Student: How does a small protein grip a surface where greasy side chains lie among charged ones?

Tutor: It has to cover the nonpolar parts while leaving the charges either a partner or access to water. That is the problem posed by this site on the molybdopterin synthase catalytic subunit from Verrucomicrobiota. Every structure and outcome here comes from computation, with no binding measured.

Student: These are the sequences, numbered along each chain.

Target: METEIIFTDGPIVPPPQTRALRETGAVVEFHGVVRATEGDAQLAGLFYETYEPMARREFGRILAELDARHSPQAVRIVHRLGFVAVGEASLYVRVEAKHRGAALAFCGALIDRMKQDVPIWKIARRSPAAD

Starting minibinder: DNNGEIEVFEDITAEEVKAILEERGLTEAVEIIEELEEEYDDLTFLVFIEGDKRIVIGTKDKNGVYVAQILVEIDTDDDGNKTYDILVAEKDK

Predicted starting complex, target first:
Amino acid sequence: METEIIFTDGPIVPPPQTRALRETGAVVEFHGVVRATEGDAQLAGLFYETYEPMARREFGRILAELDARHSPQAVRIVHRLGFVAVGEASLYVRVEAKHRGAALAFCGALIDRMKQDVPIWKIARRSPAAD
Amino acid sequence: DNNGEIEVFEDITAEEVKAILEERGLTEAVEIIEELEEEYDDLTFLVFIEGDKRIVIGTKDKNGVYVAQILVEIDTDDDGNKTYDILVAEKDK
């Protein structure tokens, strides 16, 4: 499995396609978008922080486990750091696989595992109340 | 003359982390580890040490889920004195 993990401090720009897709039957793209509400709070956005070497170590472990299970051809992960406003993407994932079953299963499992096991910290930034 | 290598300590105990911190005179960071031990049972830790620049401590609960991160930034002034900035991130706090 070909792997790319990018942390960026600006708006997410999906990486250009570099692989020849001759034996790729499925491409799955996921955008994690910041919502206006979290619990009872109205948000202006979320502030994301990570220590990249630790996050990359956990991503490596997760990706090795999921590769053994689903065998996709390539995965690209872009996570934005710093302030991400409501309606902007904080996460982009692209999975390329021979068949849709592997692509969908890998993408879903990766997102679940990274939210649970990768130490990327988020801090809510509240909107001022109108009145 | 070091090339900036990172030392990594994987799946170590609170006692092992506190020993690392005590050897470096980081008493305030030891106290934070002890506070986390009051909140959580069976903690394990992933520690990254970037020479004399920073220490990053990932704290995992009994299920392997990260519940806290302690970042120790180390600054050396012109007289060679070390000062420490300690930042703590906690899950849903």

How do they meet?

Tutor: Mostly through the binder's strands. Its Phe48 lies against the target's Tyr51, Pro53, Met54 and Arg57, while its loop residue Tyr66 reaches from Met54 across to Trp121. Each step is compared with the reference, the best design so far.

Student: What does I57V/E90D do?

Tutor: Predicted binding is essentially unchanged, so the start remains the reference. Binder position 57 only grazes the target's Met54, and position 90 its Trp121, before and after. Shortening such marginal side chains seems to matter little.

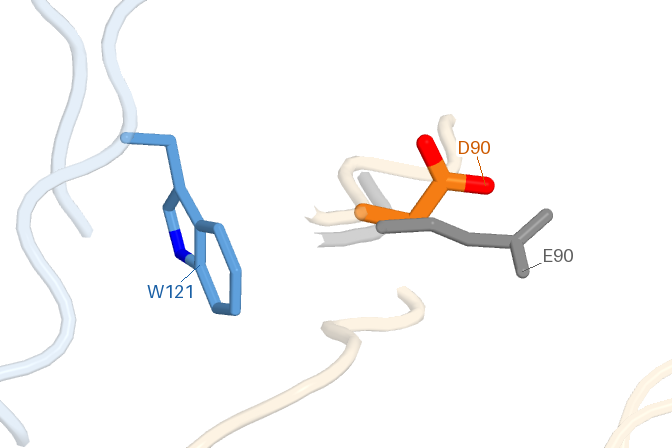
E90D near the target's Trp121, with the old side chain gray, the new one orange and target residues blue. Only one of the repeated predictions is pictured each time, with dashes for its possible hydrogen bonds; the text counts only contacts that most of the models share.

Student: And F48Y/E90D?

Tutor: The prediction again holds level, and neither is kept. Tyrosine at binder position 48 still covers the target's Tyr51, Pro53 and Met54, though it loses Arg57. Asp90 remains at the fringe of Trp121.

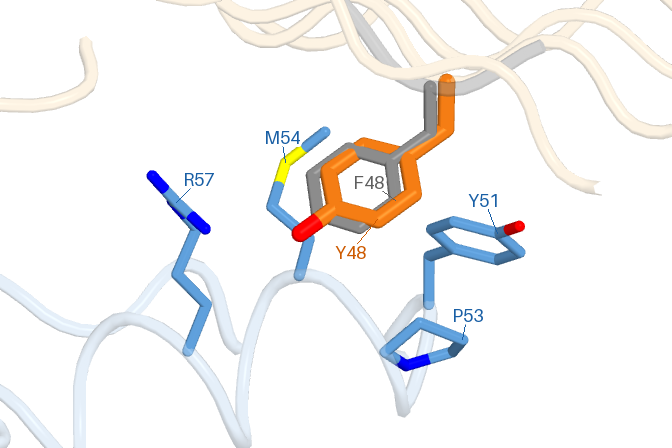
F48Y with the target's Tyr51, Pro53, Met54 and Arg57.

Student: What about I6E/K60M?

Tutor: That is predicted to diminish binding. The binder's Ile6 rests on the target's Pro53, whereas glutamate merely brushes Tyr51. Methionine at 60 also gives up the lysine's salt bridge to the target's Glu58. Either loss could be responsible.

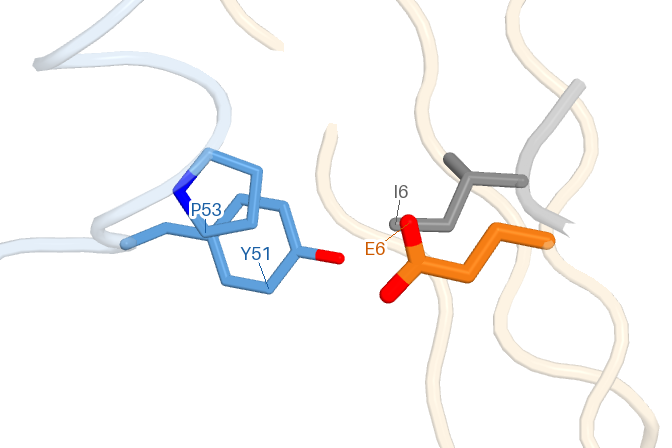
I6E with the target's Tyr51 and Pro53.

Student: How does A89Y/K91F fare?

Tutor: It is expected to diminish binding. The binder's Tyr89 keeps alanine's contact with the target's Trp121 and adds a hydrogen bond to Glu49. Its Phe91 settles against Pro119 and Trp121, where lysine hardly reached. These look like gains, so the contacts leave the result unexplained.

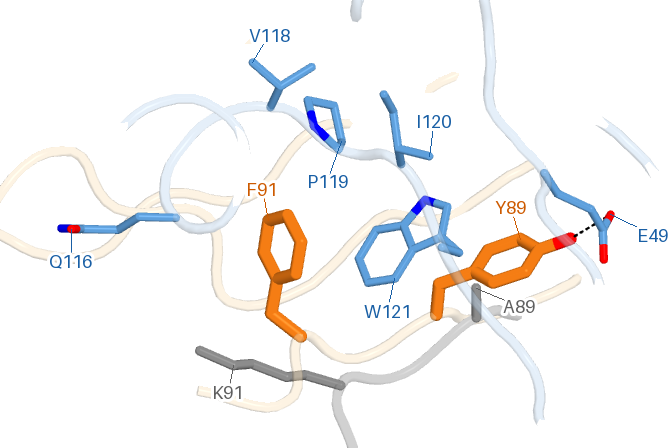
A89Y/K91F with target residues including Glu49, Pro119 and Trp121.

Student: What happens with V8T/A68R?

Tutor: The pair is predicted to diminish binding. Binder positions 8 and 68 still only skim the target's Arg57 and Trp121, respectively. Elsewhere, the binder's Phe48 loses Arg57 and its Val56 loses Met54, while its Gln69 gains Met54. That rearranged packing may be the cost.

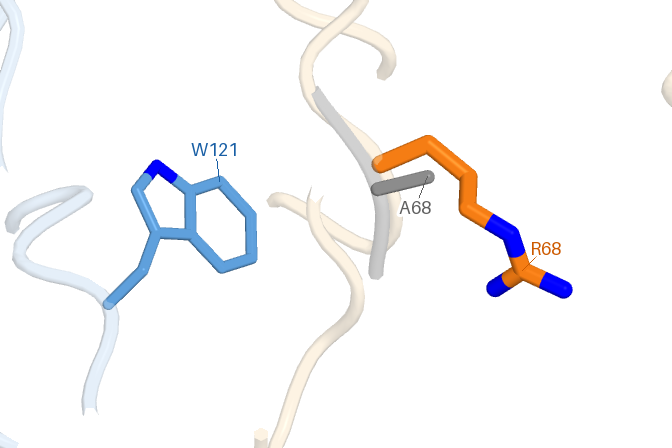
A68R beside the target's Trp121.

Student: And E73D/L87H?

Tutor: This is predicted to boost binding, and it becomes the reference. Neither strand position holds a steady contact with the target in this comparison, before or after. The contacts therefore offer no explanation, and neither substitution can take the credit alone.

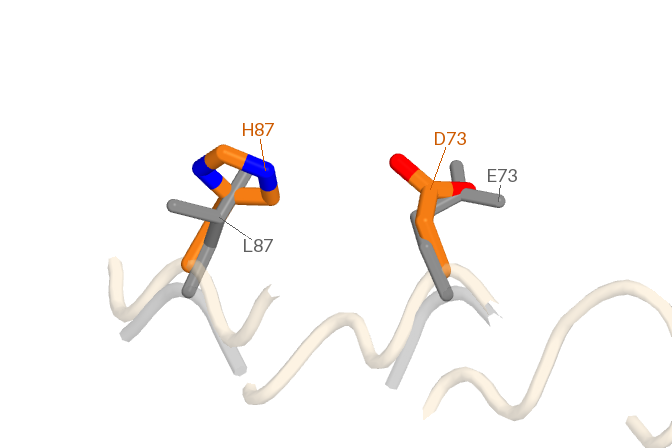
E73D/L87H, with no target residue close enough to be drawn.

Student: On that background, what does A68N/E90I do?

Tutor: It leaves predicted binding about where it is, and the reference stands. One binder position becomes more polar and the other greasier, but both stay at the margin of the target's Trp121.

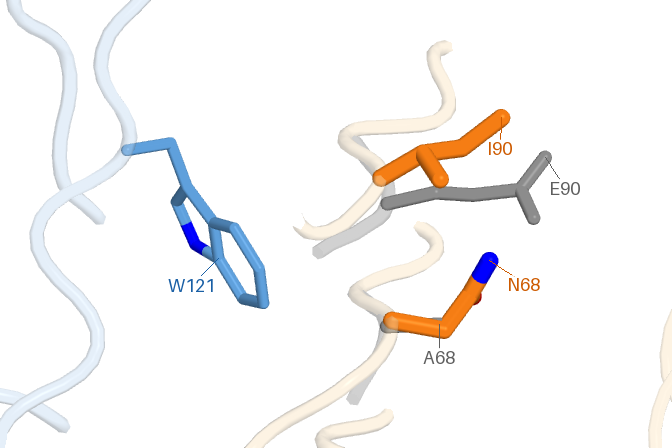
A68N/E90I near the target's Trp121.

Student: What of V65L/A68V?

Tutor: No real change is predicted, so these are set aside too. The longer Leu65 on the binder's loop lies against the target's Gln116, which valine only grazed, while Val68 scarcely meets Trp121. Touching a polar side chain with leucine may offer little reward.

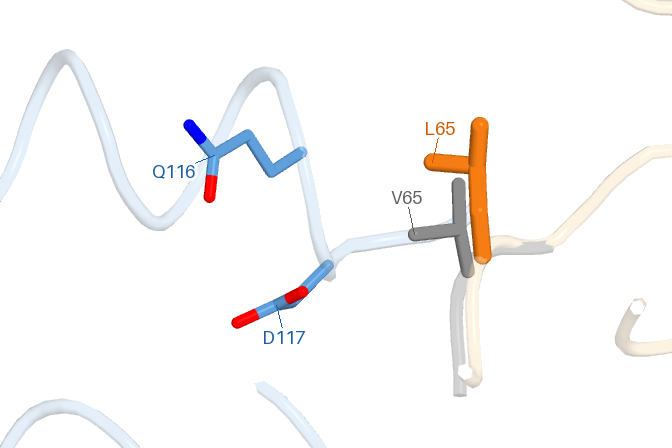
V65L with the target's Gln116 and Asp117.

Student: How about I55V/Y66F?

Tutor: Together they are predicted to boost binding, and both join the reference. Binder position 55 has no steady target contact either way. Phe66 keeps tyrosine's packing on the target's Met54, Glu58, Pro119 and Trp121, without the hydrogen bond to Glu58. A salt bridge from the binder's Glu10 to the target's Arg61 also goes. A wholly nonpolar ring may suit this largely greasy patch, though Val55 could contribute through the fold.

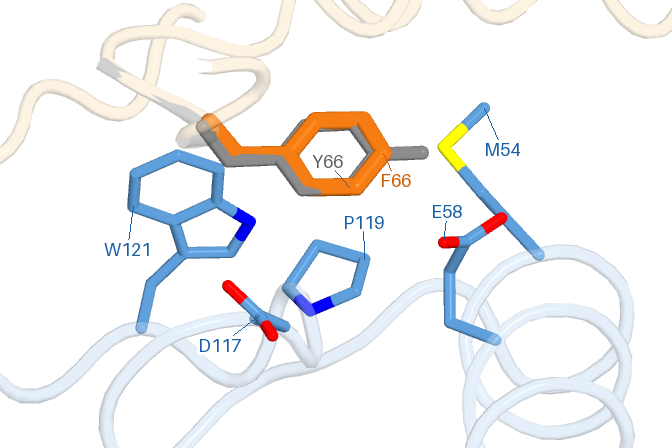
Y66F with the target's Met54, Glu58, Asp117, Pro119 and Trp121.

Student: What does L46F/A68T do?

Tutor: It is predicted to diminish binding. The binder's Leu46 sits on the target's Met54, but phenylalanine finds no steady contact, and Thr68 stays marginal to Trp121. The binder's Val56 also leaves Met54. Its Gln69 reaches Met54 and its Lys60 pairs with Glu58, apparently without making up the difference.

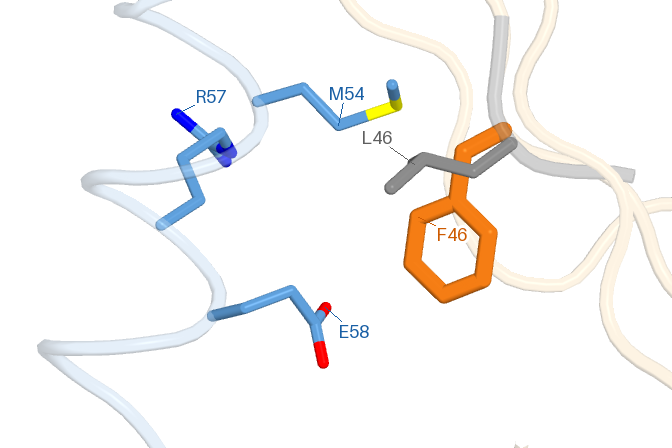
L46F with the target's Met54, Arg57 and Glu58.

Student: And F48N/E50G?

Tutor: This is predicted to diminish binding sharply, and the binder can no longer be placed reliably. The pair removes the ring spanning the target's Tyr51, Pro53, Met54 and Arg57, along with the glutamate that leans on Tyr51 and hydrogen-bonds to it. Glycine can also destabilize a strand. The shares of these effects cannot be separated.

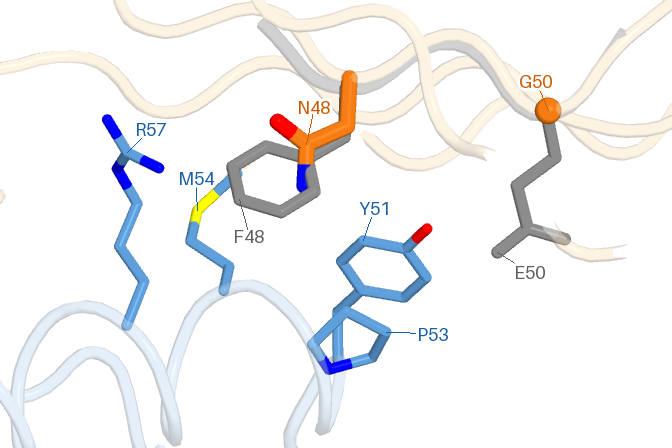
F48N/E50G laid onto the reference's pose, with the target's Tyr51, Pro53, Met54 and Arg57.

Student: What comes of V67I/A89W?

Tutor: Predicted binding stays much the same, as does the reference. Binder position 67 still hardly meets the target's Trp121. Trp89 keeps alanine's contact there, and adds packing and a hydrogen bond with the target's Glu49. However, the binder's His87, which engages Glu49 in those same ways in the current reference, lets go. It looks like an exchange of partners.

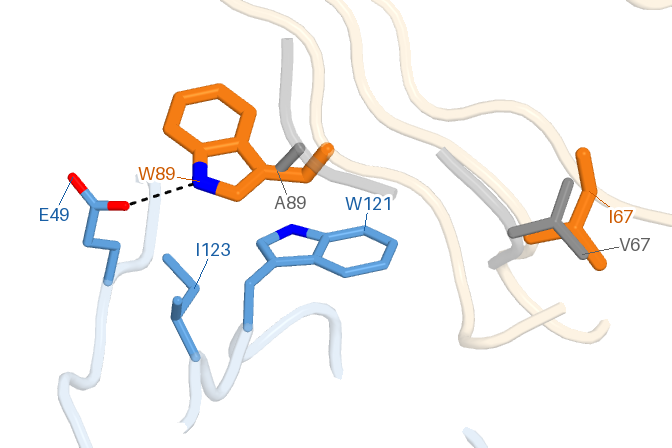
V67I/A89W with the target's Glu49, Trp121 and Ile123.

Student: What about L46F/E90A?

Tutor: It is expected to diminish binding. This time the binder's Phe46 touches the target's Arg57 and Glu58 as well as Met54, while Ala90 stays peripheral to Trp121. Both variants with Phe46 fare worse despite differing contacts, which suggests leucine fits better, though phenylalanine never appears alone.

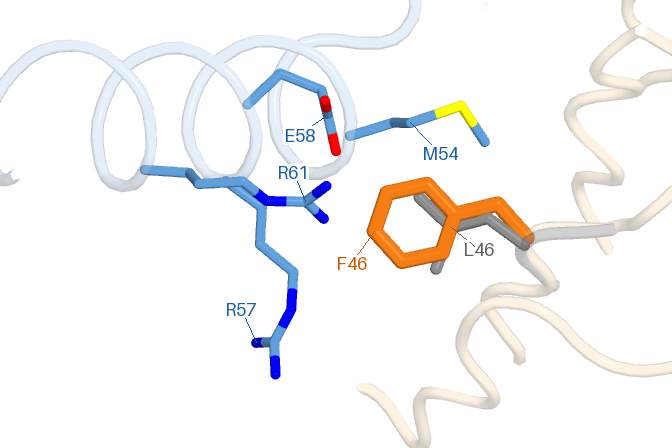
L46F with the target's Met54, Arg57, Glu58 and Arg61.

Student: And F48Y/H87R?

Tutor: That combination is predicted to diminish binding. The binder's Tyr48 again loses the target's Arg57, and Arg87 trades histidine's packing and hydrogen bond with Glu49 for a salt bridge. Since Tyr48 is tolerated earlier, suspicion falls on arginine, although the background differs. An exposed salt bridge competes with water and may not replace a snug contact.

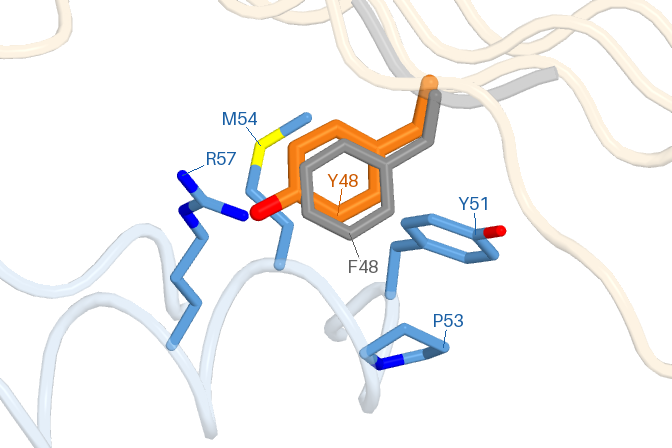
F48Y with the target's Tyr51, Pro53, Met54 and Arg57.

Student: How does V65F/A89D turn out?

Tutor: The prediction is about level, and neither is adopted. The binder's Phe65 reaches the target's Gln116, as leucine does. Its Asp89 keeps the Trp121 contact and also presses against Glu49, bringing like charges together. That repulsion is either mild or offset.

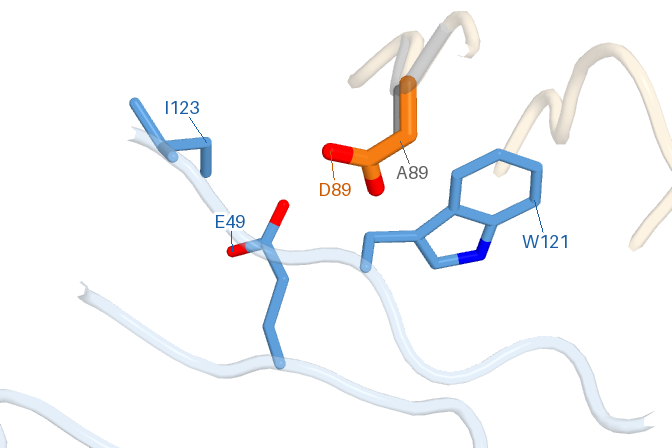
A89D with the target's Glu49, Trp121 and Ile123.

Student: What does R54Y/F66T do?

Tutor: It is predicted to diminish binding greatly. The binder's Tyr54 lies on the target's Tyr51, as arginine did. Thr66, however, abandons Met54, Glu58, Pro119 and Trp121, instead making a backbone hydrogen bond with the target's Gln116 and touching and hydrogen-bonding to Asp117. The binder's Gln69 shifts its hydrogen bond from Trp121 to the backbone of Asp117, and its His87 stops packing on Glu49. Its Lys60 gains Glu58 and its Val65 gains Gln116. Losing the ring at 66 seems the likeliest cause, though it is not isolated.

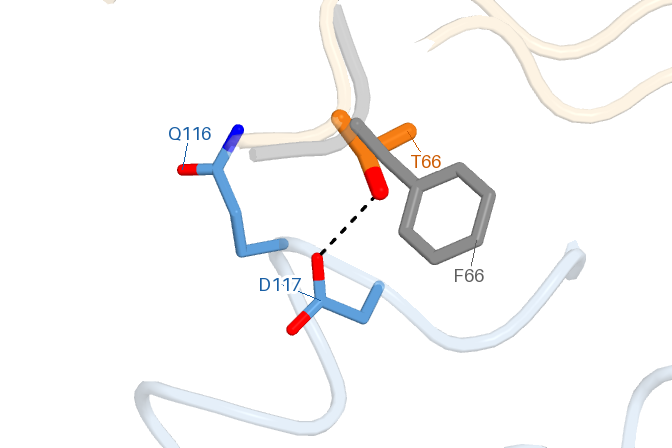
F66T with the target's Gln116 and Asp117, the old binder laid onto the new pose.

Student: Which design is best overall?

Tutor: The one carrying I55V/Y66F/E73D/L87H. It is predicted to bind better than the start, with a confidently modelled interface.

Final sequence: DNNGEIEVFEDITAEEVKAILEERGLTEAVEIIEELEEEYDDLTFLVFIEGDKRVVIGTKDKNGVFVAQILVDIDTDDDGNKTYDIHVAEKDK

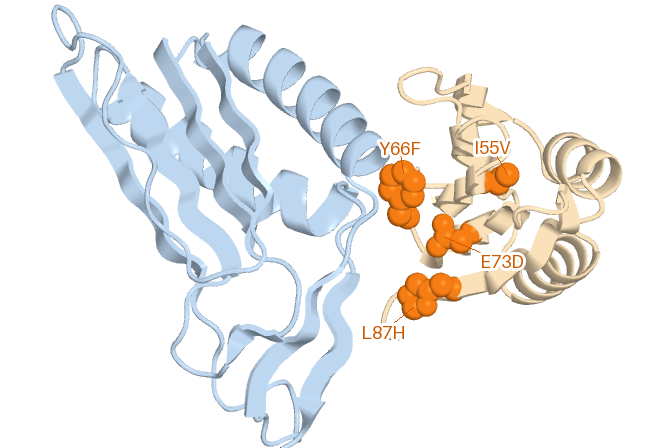
The whole final complex, with the target pale blue, the binder pale orange and side chains that differ from the start as orange spheres.

Student: So what does this target want from a binder?

Tutor: The predictions favor aromatic rings at binder positions 48 and 66, one over the target's Tyr51, Pro53 and Met54, the other spanning Met54, Pro119 and Trp121. The best design has phenylalanine at both, supported by the binder's aliphatic Ile6, Leu46 and Val56. Around them, polar binder residues find partners on the target: Glu50 with Tyr51, Gln69 with Trp121, His87 with Glu49 and Glu10 with Arg57.

Binder positions 65 and 90 look permissive, and 89 can accept quite different side chains. The predictions argue against small polar replacements for the rings and against phenylalanine at 46, and more tentatively against glutamate at 6 or arginine at 87. Since all these substitutions come in pairs, each lesson is an inference, but preserving the central packing looks more valuable than adding contacts at the rim.